Shaping a Minibinder Against a NUDIX Hydrolase

The surface we are looking at belongs to a NUDIX hydrolase from Actinomycetes. The patch the binder covers is made mostly of loops, with smaller contributions from helices and a strand. The binder is a largely helical protein of 71 residues. Every structure and every effect on binding here is computed rather than measured, so any of them may be mistaken.

The target sequence is: MKTCDNTSVGIVITDHQGRYLMFDRATFPPGTAPAAGHIDDHGTAEDAGRAEVEEELGLTVTGLTHVTGGWRDNPCRRLPGARSTGHCHEWTVYRAIVTGDLTPSAHETKNVRWITPDALQELADRTVAYAQGRIADAEFEAAPGIERVWMQWLANIAAFNTSPDDLRRVDQLTR

The starting binder is: NEEEIEELKDEVSDLLDRAYKLSSKLFYEFTKQIYKQFAKDGGSFNIKSLKELIKSFKKQIKEYEELKKKQ

Backbone model:
């Protein structure tokens, strides 16, 4: 198994109707998220982003714009590699326009779908409710909201609305 | 011996997969322990620390499985 290189690229795919292409993660951590992955041996962050979209969704990137990012403490299923800081990644998050026929990876994705802004808000509200202690652990595990690190990135690009206090509560869950 | 270290790392990864299938909370605790030990050891894995992690994780998984059967 590859080790963690403390990188992550994230790819927010949109269409002309303002919908987001996302899926329920089949691997840890659980939740609804856009395509993402480590840079590994793909080259640049842009190269890795294109590779992840193809690997996870079978789509080809035709436009790519850097929209947010930074260092974030977030869990990783890989063992540590060269860096010792653990559970953190330097994120580069892109907005992408894609072409081709959707061919999702069953290993990495479930329930791939175009999500409207209103539906995304509902998923964000569910993760906030869990962070506020209003949803029990077992109930949340059965139907997670947005994957926790993606709450931060999607809020940064105004994909949904929530308070800074609630984002802080959710951020404390990424441990 | 690098080969032994890689075998032990693979065993740790298998235990992580088992922990995840049982409980996301248990998996998260294991990953925190791995990264904490890695940092404590100066940013590398050594055979002694990996073996101690494996022993501890096997014990915790067994205890979780026994508790779950009683519920």
């Amino acid at each position: 198994m590859k080790t963690c290189d403390n990188t992550s690229v994230g790819i927010v795919i949109t269409d002309h109707q303002g919908r987001y292409l996302m899926f329920d993660r089949a691997t840890f951590p659980p939740g609804t998220a856009p395509a993402a992955g480590h840079i590994d041996d793909h080259g640049t962050a842009e190269d890795a982003g294109r590779a992840e979209v193809e690997e996870e969704l079978g789509l080809t990137v035709t436009g790519l714009t850097h929209v947010t990012g930074g260092w974030r403490d977030n869990p990783c299923r890989r063992l540590p590699g060269a860096r010792s800081t653990g559970h953190c990644h330097e994120w580069t998050v892109y907005r992408a326009i894609v072409t081709g026929d959707l061919t999702p990876s069953a290993h990495e994705t479930k329930n791939v779908r175009w999500i409207t802004p209103d539906a995304l808000q509902e998923l964000a509200d569910r993760t906030v409710a869990y962070a506020q202690g209003r949803i029990a652990d077992a109930e949340f595990e059965a139907a997670p909201g947005i994957e926790r690190v993606w709450m931060q990135w999607l809020a940064n690009i105004a994909a949904f609305n929530t308070s800074p206090d609630d984002l802080r509560r959710v951020d404390q869950l990424t441990r | 011996n690098e080969e032994e270290i890689e075998e032990l790392k693979d065993e740790v990864s298998d235990l992580l997969d088992r922990a995840y299938k049982l409980s996301s909370k248990l998996f998260y605790e294991f990953t925190k322990q791995i990264y904490k030990q890695f940092a404590k050891d100066g940013g590398s894995f050594n055979i002694k620390s990996l073996k101690e992690l494996i022993k501890s994780f096997k014990k915790q998984i067994k205890e979780y499985e026994e508790l779950k059967k009683k519920q």

Each round applies one or more substitutions to the best design so far, which we call the incumbent, and compares the result with it.

We begin with Y20A, in the binder's first helix. The starting design has no reliably modelled position on the target, so we cannot say what its Tyr20 touches. The predicted effect is positive, and this becomes the incumbent. The binder now settles into place, with Ala20 against the target's Phe28. A plausible reading is that a lone methyl group lets the helix approach more comfortably than a tyrosine ring does.

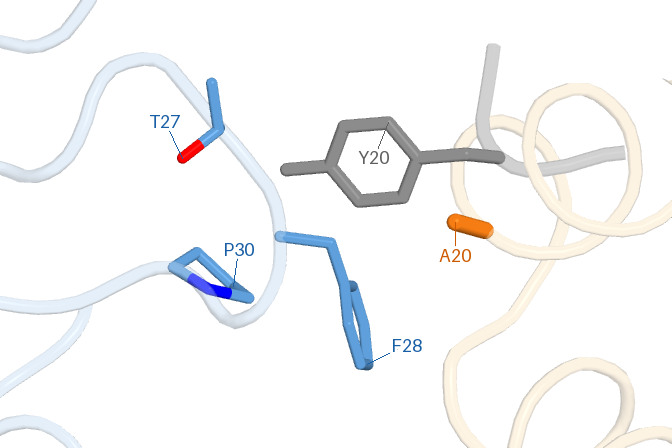
Y20A beside the target's Thr27, Phe28 and Pro30, with the old side chain in gray, the new one in orange and target residues in blue. Each close-up shows one of several predicted models, with close polar atoms joined by dashes; the text goes by what most predictions agree on, which may be fewer bonds.

Round two combines L16Y, Y28F and F38V. In the first helix, Leu16 only grazes the target's Arg77 and Leu79. In the second, Tyr28 rests against the target's Phe28, Pro75 and Thr174, and Phe38 against its Pro80 and Gly81. The predicted effect is strongly negative, so the incumbent stays. The variant has no dependable placement on the target. Added bulk at 16, the missing hydroxyl at 28 or the lost ring at 38 could each be responsible.

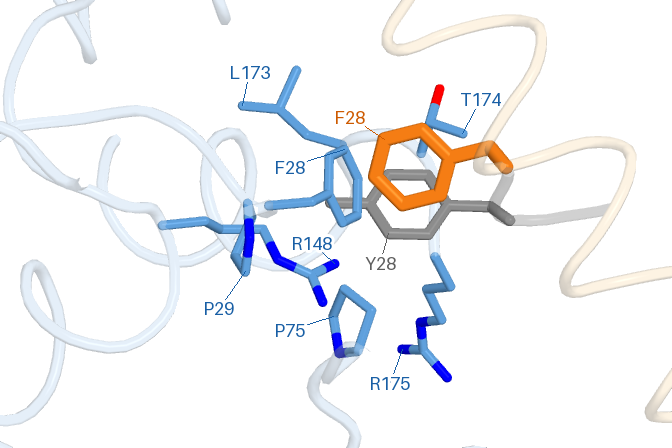
Y28F, with target residues including Phe28, Pro75 and Thr174.

Next come F27W, T31K and K32Y, all in the second helix. The binder's Phe27 lies against the target's Phe28 and Arg77, Thr31 touches its Pro75, and Lys32 just brushes its Thr174 and Arg175. Here the predicted effect is positive, and all three are carried forward.

Trp27 keeps the old contacts and spreads onto the target's Pro29, Pro75 and Cys76. Lys31 stays on Pro75 and hydrogen bonds to the backbone of the target's Cys76 and Arg78. Tyr32 meets the target's Pro75 and His87 and hydrogen bonds to its Asp73. Elsewhere, the backbone of the binder's Ser24 gains a hydrogen bond to the target's Glu141, while the binder's Asp17 loses a salt bridge with Arg77 and its Tyr28 leaves the target's Phe28. Aromatic rings stack well on prolines, and loops offer free carbonyls to a lysine, so the gain makes sense, though we cannot credit any one substitution.

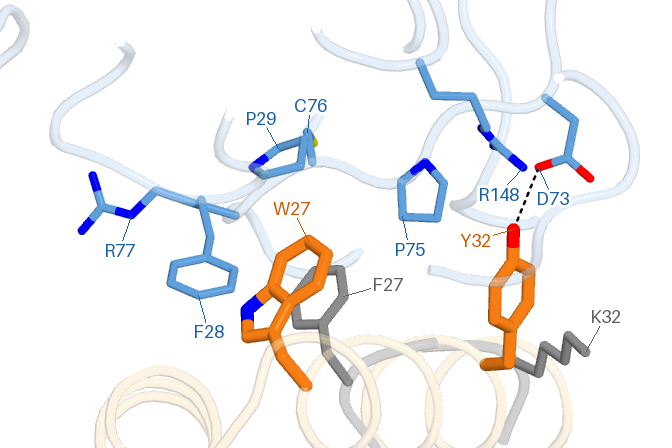
F27W and K32Y, with target residues including Phe28, Pro29, Asp73, Pro75, Cys76 and Arg77.

Round four brings Y28H, I34T and Y35E. The binder's Tyr28 currently touches the target's Pro75, Thr174 and Arg175. Ile34 sits on the target's Leu79 and Pro80, and Tyr35 covers its Pro75, Pro80, Gly86 and His87. The predicted effect is sharply negative, and the incumbent stands. No trustworthy complex emerges. All three replacements are smaller and more polar, so together they probably strip away the nonpolar surface that covers this loop.

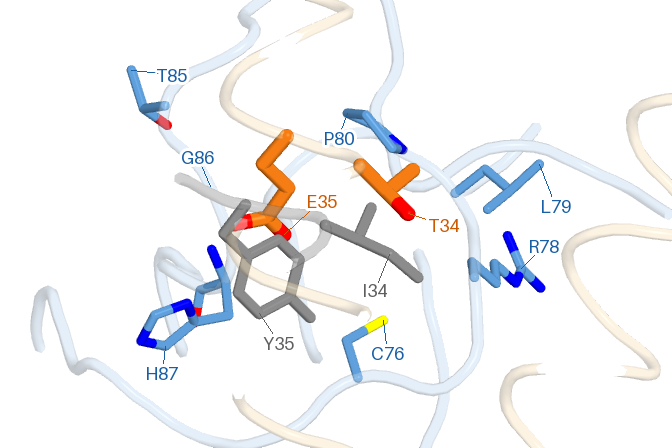
Y35E and I34T, with target residues including Leu79, Pro80, Gly86 and His87.

Now we take D17E alone. The binder's Asp17 has no lasting contact with the target at this point. The predicted effect is neutral, and we keep the incumbent. Glu17 finds no steady partner either, so lengthening the acid does not bring back the salt bridge.

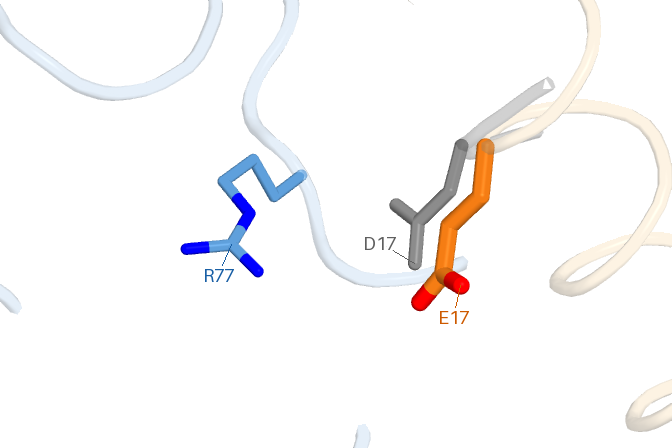
D17E near the target's Arg77.

Round six pairs D10E with S24M. The binder's Asp10 makes no consistent contact, while Ser24 hydrogen bonds through its backbone to the target's Glu141. The pair has a positive predicted effect and gives us a new incumbent. Glu10 reaches the target's Met1. Met24 keeps the backbone bond and nestles among the target's Phe28, Pro30, Tyr130, Phe140 and Glu141. A flexible, nonpolar side chain suits this aromatic pocket, which serine is too short to fill. That is the likelier source of the gain, although neither substitution is tested alone.

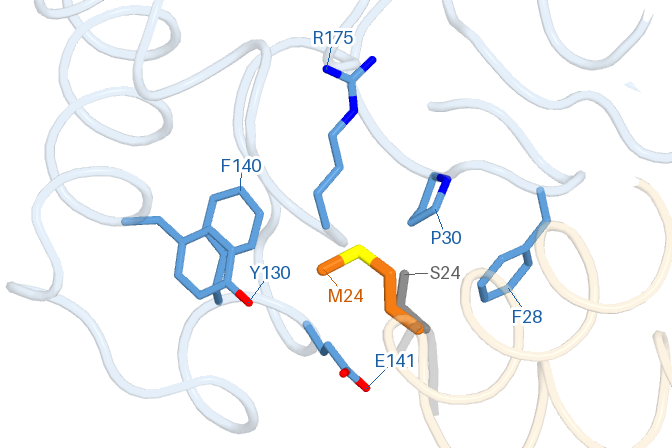
S24M, with target residues including Phe28, Pro30, Tyr130, Phe140 and Glu141.

Then we try E10D with A20Y. The binder's Glu10 touches the target's Met1, and Ala20 touches its Phe28. The predicted effect is heavily negative, and both are discarded. Asp10 loses Met1, while Tyr20 contacts the target's Phe28 and Pro30. The binder's Trp27 comes away from Arg77, although its Tyr35 gains a hydrogen bond to the target's Gly86 backbone and its Phe38 touches Gly81. Given round one, I suspect the large ring disturbs how the binder sits, but the shorter acid may contribute.

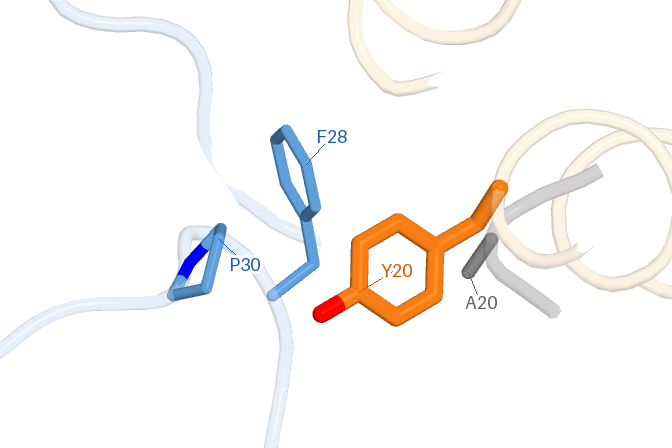
A20Y beside the target's Phe28 and Pro30.

Round eight makes K9P, K31M and Y35K. The binder's Lys9 leans on the target's Leu79. Lys31 touches Pro75 and bonds to the Cys76 and Arg78 backbone, and Tyr35 lies across the target's Pro75, Pro80, Gly86 and His87. For this trio the predicted effect is strongly negative, leaving the incumbent in place. The binder can no longer be positioned with any certainty. Proline tends to break helices, methionine cannot donate lysine's hydrogen bonds, and lysine lacks tyrosine's flat face, so there are several possible causes.

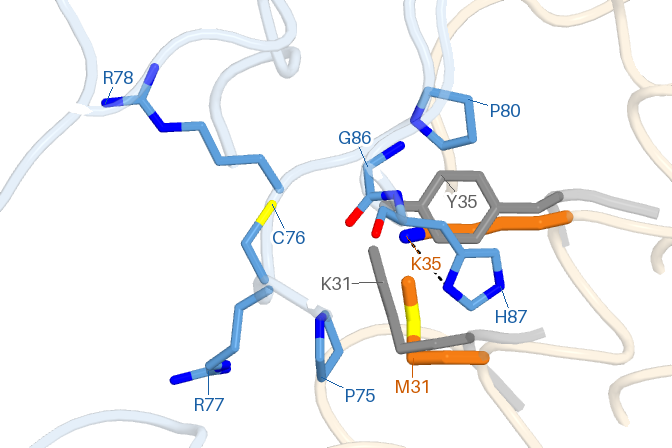
Y35K and K31M, with target residues including Pro75, Cys76, Arg78, Pro80 and His87.

We move to K31A, Y32F and D41N. The binder's Lys31 holds Pro75 and the loop backbone as before. Tyr32 bonds to the target's Asp73 and touches its Pro75 and His87, while Asp41 has no stable partner. The predicted effect is negative by a wide margin, and nothing is kept. Ala31 and Phe32 both still touch Pro75, and Phe32 also meets the target's His87 and Thr174, but the hydrogen bonds from both positions are gone. Asn41 remains unengaged. The binder's Phe38 picks up Gly81, and its Phe45 leaves Leu79. The lost bonds may explain the drop, though this round cannot tell us which matter.

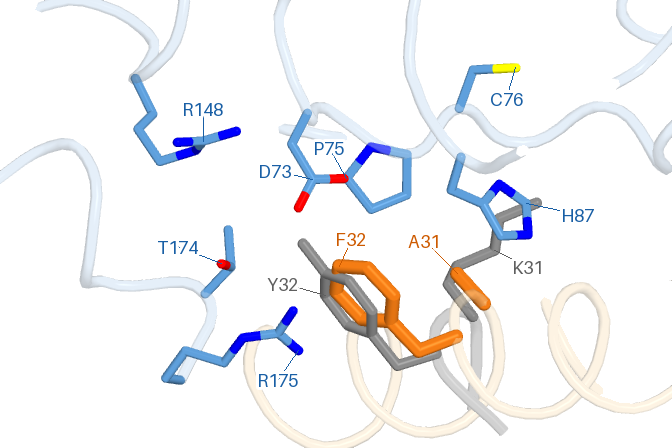
Y32F and K31A, with target residues including Asp73, Pro75, Cys76, His87 and Thr174.

Round ten joins E10R to A20Y, where the binder's Glu10 and Ala20 touch the target's Met1 and Phe28, respectively. The predicted effect is negative, and the incumbent holds. Arg10 and Tyr20 keep those same partners. Once more the binder's Tyr35 bonds to the Gly86 backbone and its Trp27 loses Arg77. The charge reversal at 10 could matter, but tyrosine at 20 is the common factor with rounds one and seven, which suggests that position does better with something small.

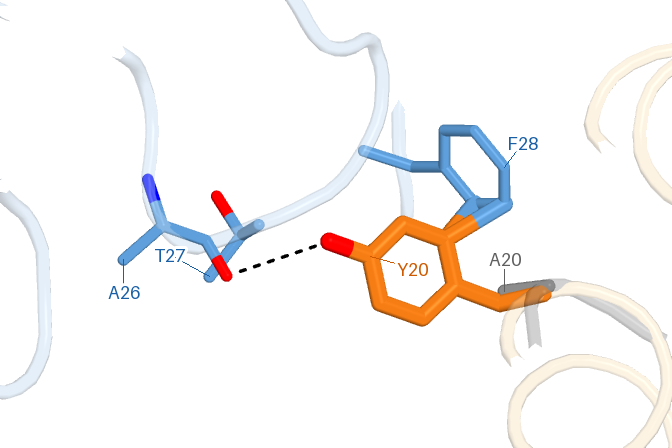
A20Y alongside the target's Ala26, Thr27 and Phe28.

F38Q follows, replacing a binder ring that rests on the target's Pro80. Its predicted effect is negative, so Phe38 stays. Gln38 still touches Pro80 and even adds a hydrogen bond to the target's Gly81 backbone, but the binder's Ile34 and Phe45 both lose the target's Leu79. The ring probably supports a small hydrophobic cluster, and an exposed hydrogen bond is poor compensation for disrupting it.

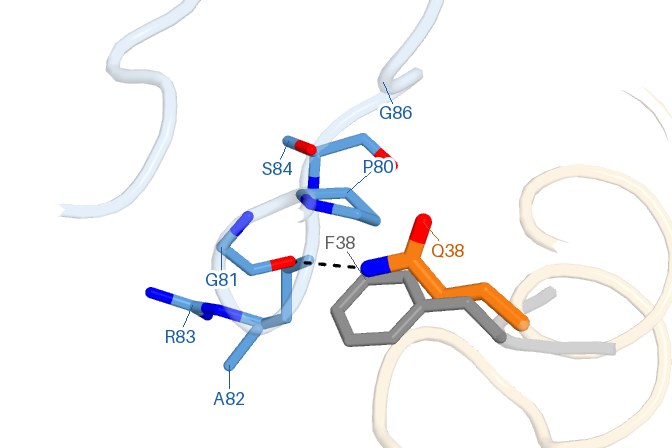
F38Q, with target residues including Pro80, Gly81 and Ser84.

Round twelve is D17S, at a binder aspartate that still has no regular partner. The predicted effect is negligible, and the incumbent is unchanged. Ser17 makes no steady contact either. With glutamate and serine both tolerated, neither length nor negative charge seems to count for much here.

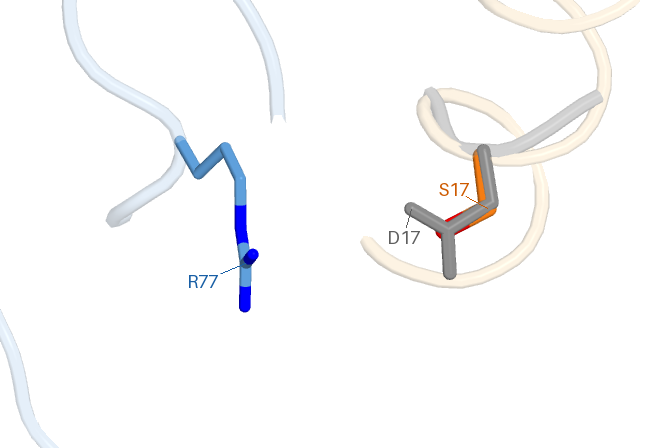
D17S near the target's Arg77.

Consider now S13Q. The binder's Ser13 sits at the very edge of contact with the target's Met1 and Leu79. The predicted effect is positive, and Gln13 joins the incumbent. It lies against Met1, which the binder's Glu10 gives up, and farther along the binder's Tyr32 gains a hydrogen bond to the target's Thr174. Glutamine has more reach than serine and favors helices more, and either property could help.

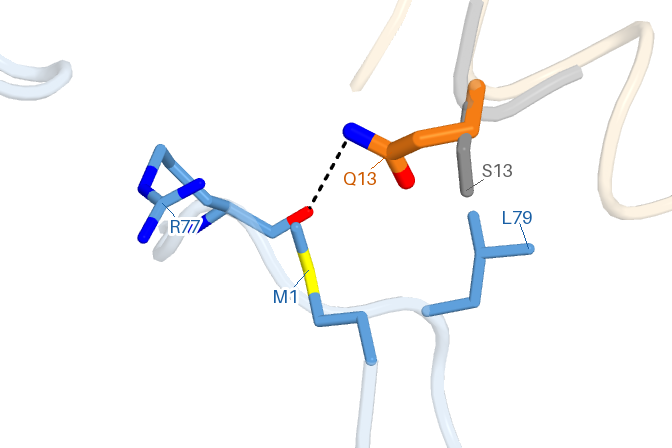
S13Q, with the target's Met1, Arg77 and Leu79.

Round fourteen tests K31Q alone. The binder's Lys31 runs along the target's Pro75 and bonds to the backbone of its Cys76 and Arg78. The predicted effect is negative, and the lysine is retained. Gln31 keeps both hydrogen bonds but trades Pro75 for the target's His87. The binder's Tyr28 gains contact with Arg175, and its Tyr35 gains Leu79 and a bond to the Arg78 backbone. However, its Met24 loses Tyr130, and its Lys25 loses both contact and a salt bridge with the target's Asp137. The backbone bonds alone appear insufficient, and lysine's length or charge may help seat the whole helix.

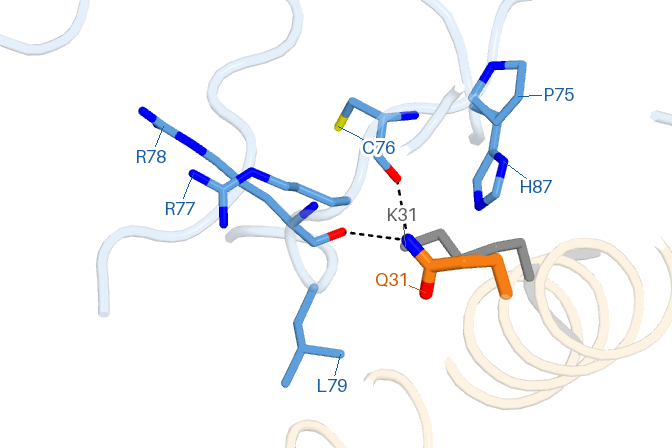
K31Q, with target residues including Pro75, Cys76, Arg78 and His87.

In round fifteen the substitution is Y32M. The binder's Tyr32 touches the target's Asp73, Pro75, His87 and Thr174, hydrogen bonding to Asp73 and Thr174. The predicted effect is about nil, so the incumbent remains. Met32 keeps only His87 and Thr174, while the binder's Phe38 gains the target's Ser84. The tyrosine's hydrogen bonds thus seem dispensable, which points toward K31A as the likelier problem in round nine.

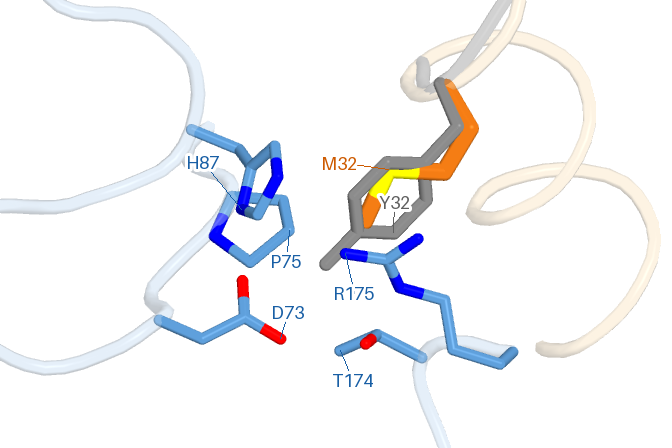
Y32M, with the target's Asp73, Pro75, His87, Thr174 and Arg175.

The best design overall is therefore the one from round thirteen, carrying D10E, S13Q, Y20A, S24M, F27W, T31K and K32Y. It is predicted to bind far better than the start, and its interface is modelled with confidence.

Its sequence is: NEEEIEELKEEVQDLLDRAAKLSMKLWYEFKYQIYKQFAKDGGSFNIKSLKELIKSFKKQIKEYEELKKKQ

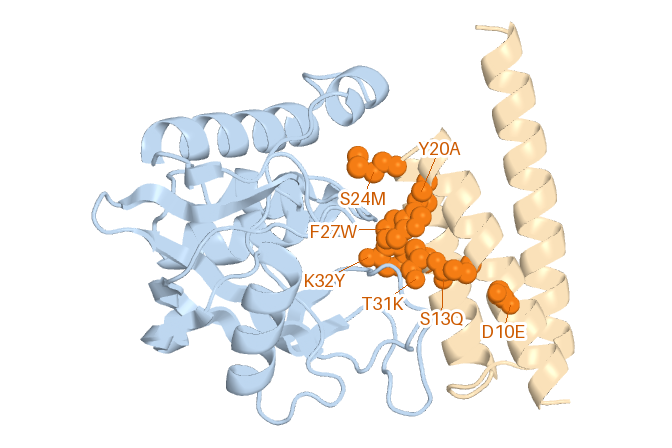
The final complex, with the target in pale blue, the binder in pale orange and the side chains that differ from the start as orange spheres.

So what does this target want? The predictions favor a second helix that lays large, mostly nonpolar side chains over the target's proline-rich loops. The binder's Trp27 bridges the target's Phe28 and Pro75, its Tyr28 and Tyr35 also meet Pro75, and its Ile34, Phe38 and Phe45 gather around Leu79 and Pro80. Methionine at binder position 24 fills the aromatic pocket, next to Lys25, which pairs with the target's Asp137. Much of this support comes from grouped substitutions or modelled contacts alone.

The single substitutions give firmer guidance. In the binder, the predictions favor a small alanine at 20, glutamine's reach at 13, lysine at 31 to grip the loop backbone, and an aromatic ring at 38. Position 32 accepts tyrosine or methionine, and 17 accepts aspartate, glutamate or serine. They argue against bulk at 20, against shortening the lysine at 31, and against making the face over Leu79 and Pro80 more polar, even when that adds a hydrogen bond.